# Editing a minibinder against an Ecm29 N-terminal domain protein

The starting design is a 69-residue minibinder with three helices. It sits on a largely helical surface of its target, a proteasome component Ecm29 N-terminal domain-containing protein from flowering plants (Mesangiospermae).

Target sequence: MADSSSSSAASTAVASSDSEREELLDRMLTRLALCDDSKLQPLLSKLLPLTISSLSSQSPAVRNKVLEILSHVNKRVKHQLEIGLPLLELWKLYSEANAAPMVRNFCIVYIEMAFERVHGKEKEDLVPLLVVNISKLPHQHQEIILRIATKA

Starting design: MTKEERREIFREAIIEIMASLYRQLGYSDDEARREARKLARLFDPELQAELTDEEAREILKALKEMRAQ

In silico complex, binder last:
Amino acid sequence: MADSSSSSAASTAVASSDSEREELLDRMLTRLALCDDSKLQPLLSKLLPLTISSLSSQSPAVRNKVLEILSHVNKRVKHQLEIGLPLLELWKLYSEANAAPMVRNFCIVYIEMAFERVHGKEKEDLVPLLVVNISKLPHQHQEIILRIATKA
Amino acid sequence: MTKEERREIFREAIIEIMASLYRQLGYSDDEARREARKLARLFDPELQAELTDEEAREILKALKEMRAQ
């Protein structure tokens, strides 16, 4: 407990936006910890894209908070299979031109999870978008998209 | 602890978190880690900021807890 939060400010310039991001993520972790299962899906629609996009941060404190949040999310949804994941929001994040490979990796895996839990038009609207540019994607992501498309 | 060791600790934590998703998709523990490692080949560790020794030790504790579950 002597190691209460440390940023790498001493060796590099620390942007106030990194500190603000860490605080935002900390508040979202608190909301997650206090959230009833019945309200989890709306919370995840905002929390999950925010958390995954923060993996591109150069701040180790921000990245550590992301790991903590994602670990809790995965535990919370493991036994709640009817809780939907924010498929369209994740695809938007995946599709950003400058998305980091780590961000895209988490997006595409959560998208596969979302297809197991999402019904209706969002699923139908998204499969063609995944496939139309598939040849331009890494082989590992092509495999995932083909799994999703064959199950749809 | 070396720079490379600290990067590997972070990489392993990312792999465990992705593997937990694959386990929920029905993969065994070993299969889930293999799938997560295939994806982990895509990110470039040089694009990530260097962890401090303290931060790496915190992640290592969390990683041991994730693996014990």
């Amino acid at each position: 407990m002597a190691d209460s939060s440390s940023s790498s400010a001493a060796s590099t310039a620390v942007a106030s936006s990194d500190s603000e991001r860490e605080e935002l993520l900390d508040r979202m972790l608190t909301r997650l910890a206090l959230c009833d299962d019945s309200k989890l899906q709306p919370l995840l629609s905002k929390l999950l894209p925010l958390t995954i996009s923060s993996l591109s941060s150069q701040s180790p404190a921000v990245r550590n908070k992301v790991l903590e949040i994602l670990s809790h999310v995965n535990k919370r949804v493991k036994h709640q299979l009817e809780i939907g994941l924010p498929l369209l929001e994740l695809w938007k994040l995946y599709s950003e031109a400058n998305a980091a490979p780590m961000v895209r990796n988490f997006c595409i895996v959560y998208i596969e999870m979302a297809f197991e839990r999402v019904h209706g038009k969002e699923k139908e609207d998204l499969v063609p978008l995944l496939v139309v540019n598939i040849s331009k994607l890494p082989h590992q992501h092509q495999e995932i998209i083909l799994r999703i498309a064959t199950k749809a | 602890m070396t720079k490379e060791e600290r990067r590997e600790i972070f990489r392993e934590a990312i792999i465990e978190i992705m593997a937990s998703l694959y386990r929920q998709l029905g993969y065994s523990d070993d299969e889930a880690r293999r799938e997560a490692r295939k994806l982990a080949r895509l990110f470039d560790p040089e694009l990530q900021a260097e962890l401090t020794d303290e931060e790496a030790r915190e992640i290592l504790k969390a990683l041991k807890e994730m693996r014990a579950q």

Every structure and every verdict on binding here comes from computation, with nothing measured.

The binder's first helix lays Phe10, Ile14, Ile17 and Met18 over a hydrophobic patch formed by the target's Leu67, Leu70, Met102 and Phe106. Farther along, binder residues Leu21, Tyr22, Gln24 and Leu25 cover the area around the target's Asn74, Val109 and Met113. The second helix meets the target near Asn105 and Gln140, and the third near Pro60 and Asn64.

Each candidate is made from, and compared with, the best design so far, called the parent.

## A62L

What happens when Ala62, in the binder's third helix, grows into a leucine?

Predicted binding is stronger. Alanine has no consistent contact with the target, whereas leucine reaches the target's Leu67 and Glu68. The longer side chain probably extends the hydrophobic cover over Leu67. Elsewhere, binder Glu35 gains a salt bridge to target Arg147, and binder Glu55 leaves target Pro60. This candidate becomes the parent.

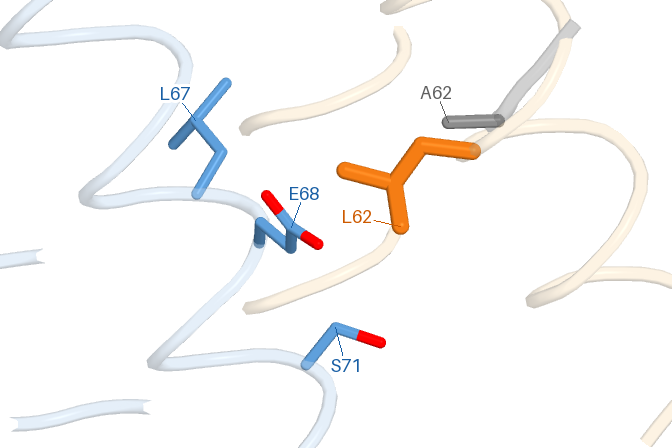
A62L beside target Leu67, Glu68 and Ser71, with the old side chain gray, the new one orange and the target's residues blue. Dashes in these pictures mark polar contacts in a single prediction; some don't hold up in repeat predictions, and the text doesn't count them.

## Y27F

How does the design respond when Tyr27, in a binder loop, loses its hydroxyl?

The edit is predicted to be tolerated, with little change in rank. Tyrosine hydrogen-bonds to the target's Arg147, and phenylalanine rests against the same residue instead. The ring contact may make up for the bond, or the bond may contribute little. The parent keeps Tyr27.

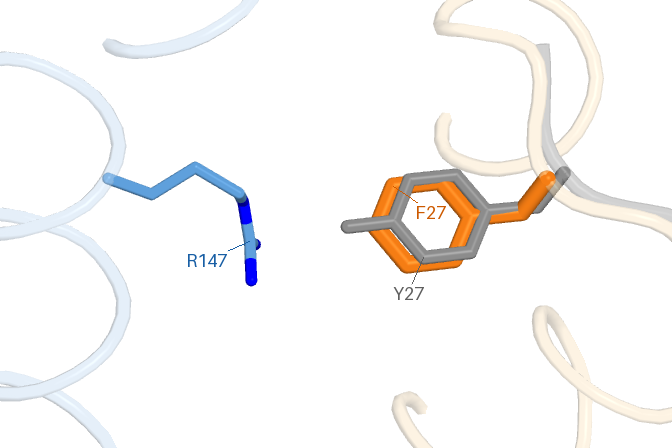
Y27F next to the target's Arg147.

## L21V + F43A

What comes of shrinking both Leu21 in the first helix and Phe43 in the second?

Predicted affinity rises. Val21 keeps leucine's contacts with the target's Val109, Tyr110 and Met113 but no longer reaches Asn74. Phe43 lies against target Met102 and Asn105 in the parent, while Ala43 sits by Pro101 and Met102. Binder Glu46 now touches Met102 and hydrogen-bonds to its backbone, and binder Met18 reaches Val109, although a few contacts lapse, including the Glu35 salt bridge.

Less bulk may let the helices settle more snugly, but neither edit can be credited alone. Both are carried forward with A62L in the new parent.

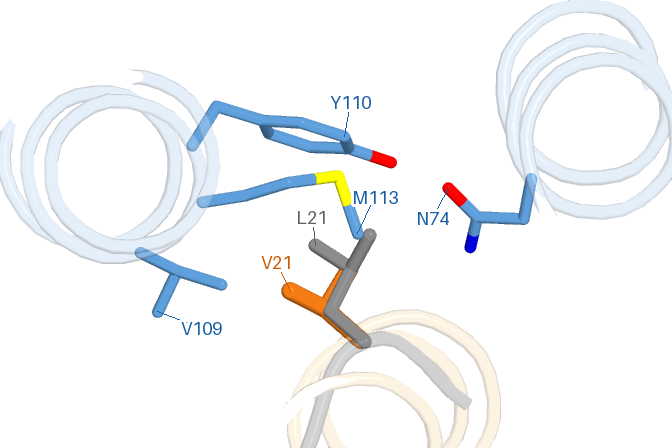
L21V among the target's Asn74, Val109, Tyr110 and Met113.

## Q24I

How does isoleucine fare in place of Gln24, late in the first helix?

It is predicted to be severely damaging, and the binder can no longer be placed reliably on the target. In the parent, Gln24 hydrogen-bonds to the backbone of target Asn74 and lies along Lys78 and Met113. Isoleucine is shorter, branches near the backbone and has no amide to make that bond. Since this is a single edit, it points to Gln24 as a likely anchor, and the glutamine stays.

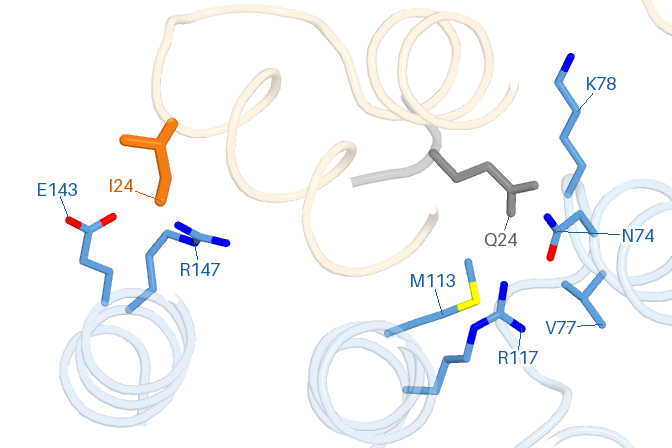
Q24I laid onto the parent's pose, near target residues including Asn74, Lys78 and Met113.

## L25Q + K38A

What if Leu25 in the first helix becomes glutamine and Lys38 in the second becomes alanine?

This candidate ranks far worse, and no trustworthy binding arrangement emerges. The parent's Leu25 leans on the target's Glu112 and Glu116, whose side chains offer nonpolar stems as well as charged tips. Lys38 only grazes target Gln140. Making position 25 polar is therefore the likelier cause, though the pairing leaves that unproven. Neither edit is kept.

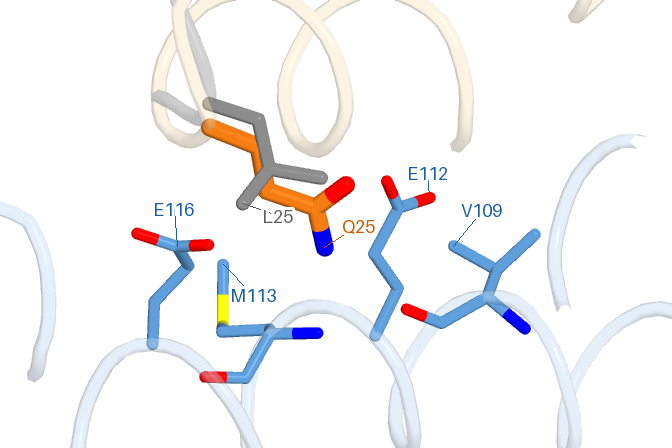
L25Q superimposed on the parent's pose, with target Val109, Glu112, Met113 and Glu116.

## I17G + S20Q

What follows from changing Ile17 to glycine and Ser20 to glutamine, a turn apart in the first helix?

Predicted binding is much weaker, and the binder's position becomes uncertain. Ile17 normally nestles against the target's Leu70 and Phe106 and has a backbone hydrogen bond with Asn74, which Ser20 merely brushes. Glycine removes the hydrophobic side chain and tends to destabilize helices, while glutamine might crowd Asn74. Either could contribute, and the parent stands.

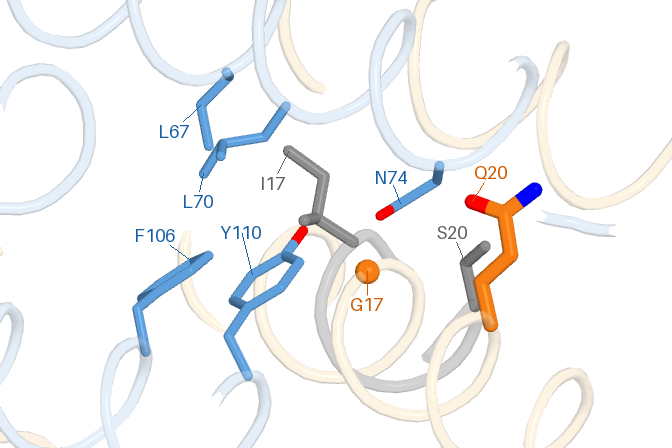
I17G and S20Q near the target's Leu67, Leu70, Asn74, Phe106 and Tyr110.

## I17F + L62I

How does the binder do with phenylalanine at position 17 and isoleucine at 62?

Predicted affinity falls sharply. Phe17 keeps the target's Leu70 and Phe106 and adds Leu67 and Ser71, but the backbone hydrogen bond with Asn74 disappears. Ile62 retains target Glu68 and trades Leu67 for Asn64, and binder Phe10 also loses Leu67. The ring may disturb the fit around Leu67, or isoleucine may cover it less well than leucine does. Touching more residues from position 17 does not rescue this pair, which is dropped.

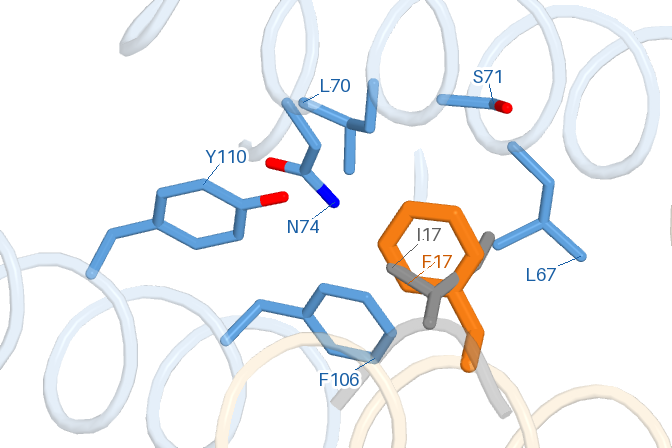
I17F with target Leu67, Leu70, Ser71, Asn74, Phe106 and Tyr110.

## E46K + M66Y

What is the effect of reversing the charge of Glu46 in the second helix while Met66 in the third becomes tyrosine?

The pair is predicted to diminish binding greatly. Lys46 makes no lasting contact, giving up both the glutamate's hold on target Met102 and its hydrogen bond to that residue's backbone. Nearby, binder Ala43 loses target Pro101 and binder Leu47 loses Met102. Tyr66 keeps methionine's contact with target Ser71 and adds a hydrogen bond to Asn74. The visible losses cluster around position 46, which suggests lysine as the cause without clearing tyrosine. Both edits are discarded.

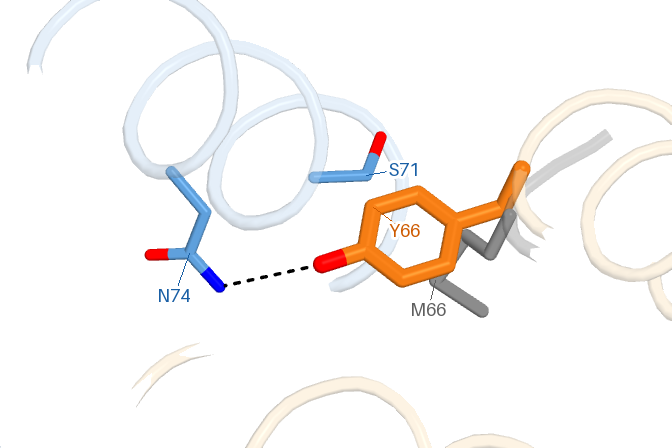
M66Y beside the target's Ser71 and Asn74.

## Y22F

Does it matter whether the first helix carries tyrosine or phenylalanine at position 22?

Predicted binding is essentially unchanged. Both rings lie against the target's Val109, so the hydroxyl appears to add little. Binder Gln69 picks up a contact with target Lys75 without evident benefit, and Tyr22 remains.

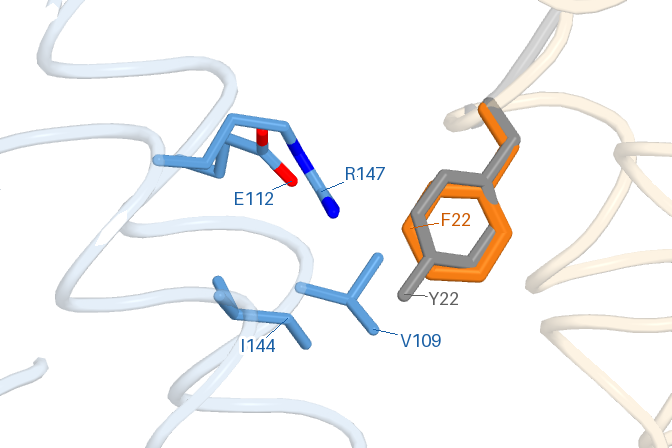
Y22F with target Val109, Glu112, Ile144 and Arg147.

## F10Q + K38N

What do two amide side chains do, replacing Phe10 in the first helix and Lys38 in the second?

The candidate ranks about level with the parent. Phe10 covers the target's Arg63 and Leu67, whereas Gln10 only skims Arg63 and Asn64. Asn38 is as marginal at target Gln140 as lysine is. Meanwhile, binder Glu46 forms a salt bridge with target Arg63, and binder Glu35 forms one with Arg147. These may offset the missing ring, or Phe10 may simply be dispensable. The parent is retained.

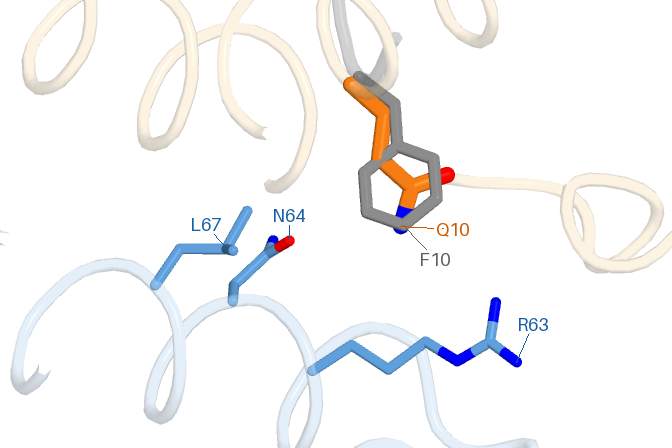
F10Q near the target's Arg63, Asn64 and Leu67.

## A13L + E46K

How does E46K behave when paired with a change from Ala13 to leucine in the first helix?

The combination is predicted to be highly damaging. Leu13 makes fuller contact with the target's Leu67 than alanine does, but Lys46 again loses the contact and hydrogen bond with target Met102. Binder Tyr22, Leu39 and Leu42 also let go of target Val109, Asn105 and Pro138, respectively. Large losses with different partner edits strengthen the case against lysine, which cannot accept a hydrogen bond as glutamate does, although E46K is never tested alone. The parent is unchanged.

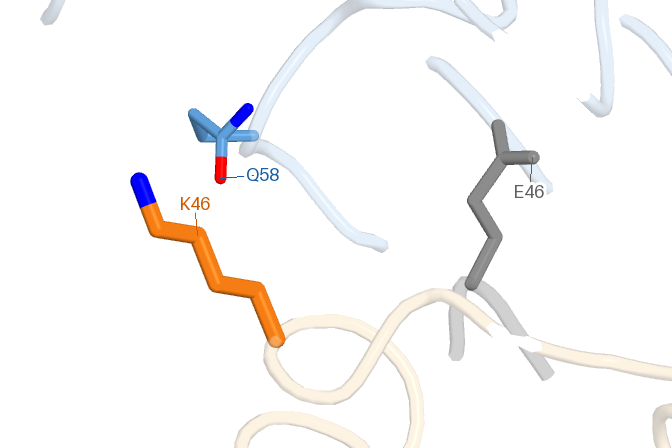
E46K, with the parent binder laid onto the new pose, near the target's Gln58.

## Y22I

What happens when the ring of Tyr22 gives way to isoleucine?

Predicted affinity holds roughly steady. Isoleucine still meets the target's Val109. Binder Met18 loses that residue, while binder Leu25 gains target Met113, among other small shifts. Together with Y22F, this suggests that position 22 can work with either an aromatic or an aliphatic side chain. The edit is not adopted.

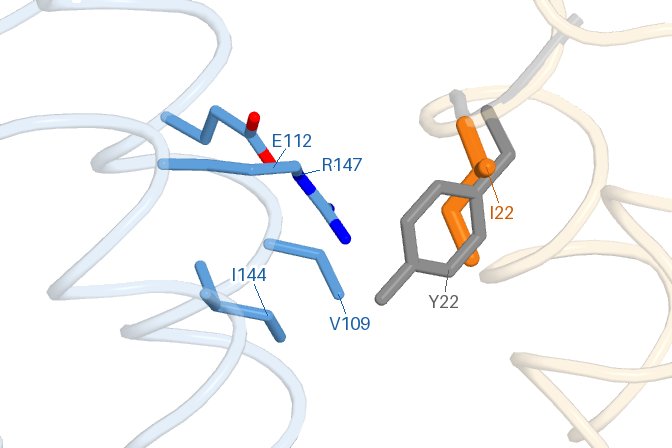
Y22I alongside target Val109, Glu112, Ile144 and Arg147.

## I14F + A43L

What results from enlarging both Ile14 in the first helix and Ala43 in the second?

Predicted binding is weaker. Ile14 spans the target's Leu67, Met102 and Phe106, but Phe14 keeps only Phe106. Ala43 fits against target Pro101 and Met102, while Leu43 makes only glancing contact with Met102 and Asn105. Both larger residues thus engage less, perhaps because there is little room around Met102. That agrees with the earlier gain that included F43A, though neither candidate isolates position 43. The smaller residues stay.

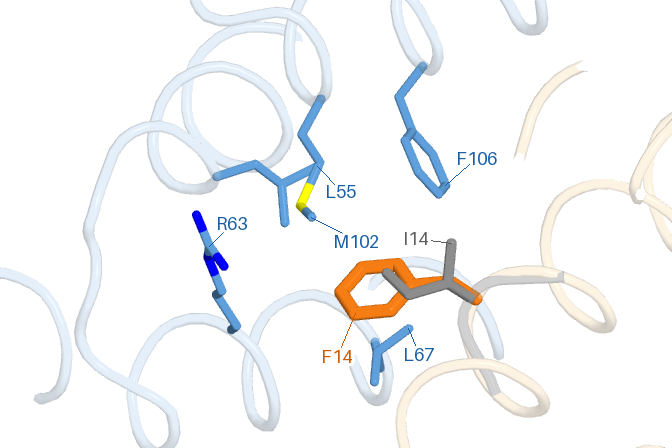
I14F among the target's Leu55, Arg63, Leu67, Met102 and Phe106.

## L25E + L39M

What if Leu25 becomes glutamate and Leu39, in the second helix, becomes methionine?

Predicted affinity drops steeply, leaving no dependable model of the complex. Glu25 would put a negative charge beside the target's Glu112 and Glu116, where leucine sits in the parent. Leu39 contacts target Asn105 and Ile144 and has a backbone hydrogen bond with Asn105, a fit that the more flexible methionine may not preserve. Charge repulsion is plausible, but since the candidate with neutral Gln25 also ranks far worse, losing the hydrophobic side chain may be the shared problem. Neither edit goes forward.

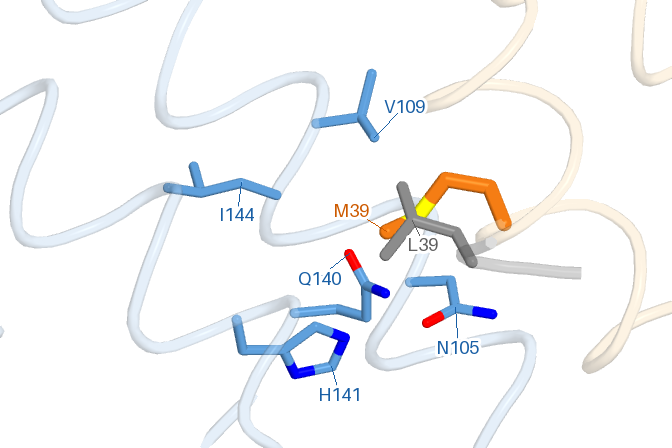
L39M overlaid on the parent's pose, with target Asn105, Val109, Gln140, His141 and Ile144.

## K38I

How does isoleucine compare with Lys38 in the second helix?

The swap is predicted to be neutral. Isoleucine lies more fully against the target's Gln140, and binder Glu35 pairs with target Arg147, but binder Leu42 loses target Pro138. With asparagine also tolerated here, position 38 looks permissive, which casts more suspicion on L25Q in the earlier L25Q + K38A pair. The parent keeps its lysine.

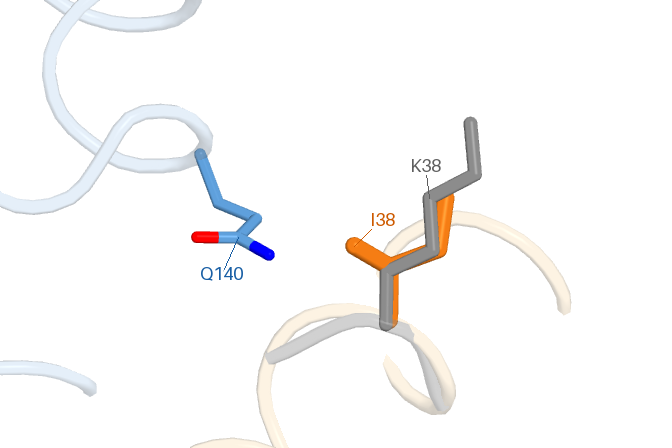
K38I next to the target's Gln140.

## I59E

What does glutamate do in place of Ile59 in the third helix?

The candidate ranks worse. Ile59 rests against the target's Asn64, whereas glutamate finds no regular partner. Binder Leu42 and Leu47 also lose their contacts with target Gln140 and Met102, respectively. The charged side chain may prefer solvent and loosen the binder's seating, so Ile59 is kept.

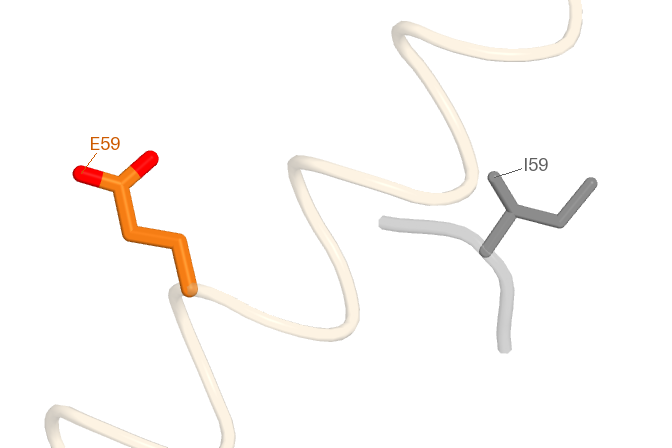
I59E, with the parent binder laid onto the new pose and no target residue close enough to be drawn.

## The final design and what the target wants

The best design overall carries L21V + F43A + A62L. Its predicted binding is far stronger than that of the starting design, and its interface is modelled with confidence.

Final design: MTKEERREIFREAIIEIMASVYRQLGYSDDEARREARKLARLADPELQAELTDEEAREILKLLKEMRAQ

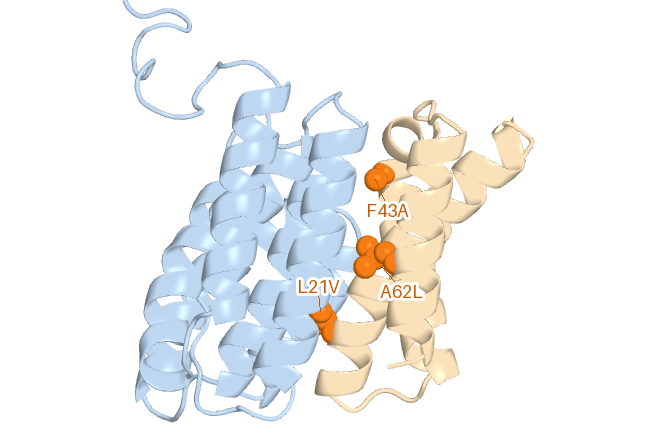
The whole final complex, with the target pale blue, the binder pale orange and the side chains that differ from the start as orange spheres.

The predictions favor medium-sized aliphatic side chains over the target's Leu67, Leu70, Met102 and Phe106, supplied by binder Ile14, Ile17 and Leu62. They also favor the compact pairing of Val21, against target Val109, Tyr110 and Met113, with Ala43, against Pro101 and Met102. Binder Leu25, Leu39 and Ile59 appear best left as they are, providing hydrophobic contact at target Glu112 and Glu116, at Asn105 and Ile144, and at Asn64, respectively.

The favored polar residues bond to the target's backbone: binder Gln24 at Asn74 and, on less direct evidence, binder Glu46 at Met102. Binder positions 22, 27 and 38, and possibly 10, leave room for variation.

The predictions argue against isoleucine at 24 and glutamate at 59, each tested alone. Paired edits also suggest avoiding lysine at 46, polar or acidic residues at 25, glycine or phenylalanine at 17, and extra bulk at 14 and 43.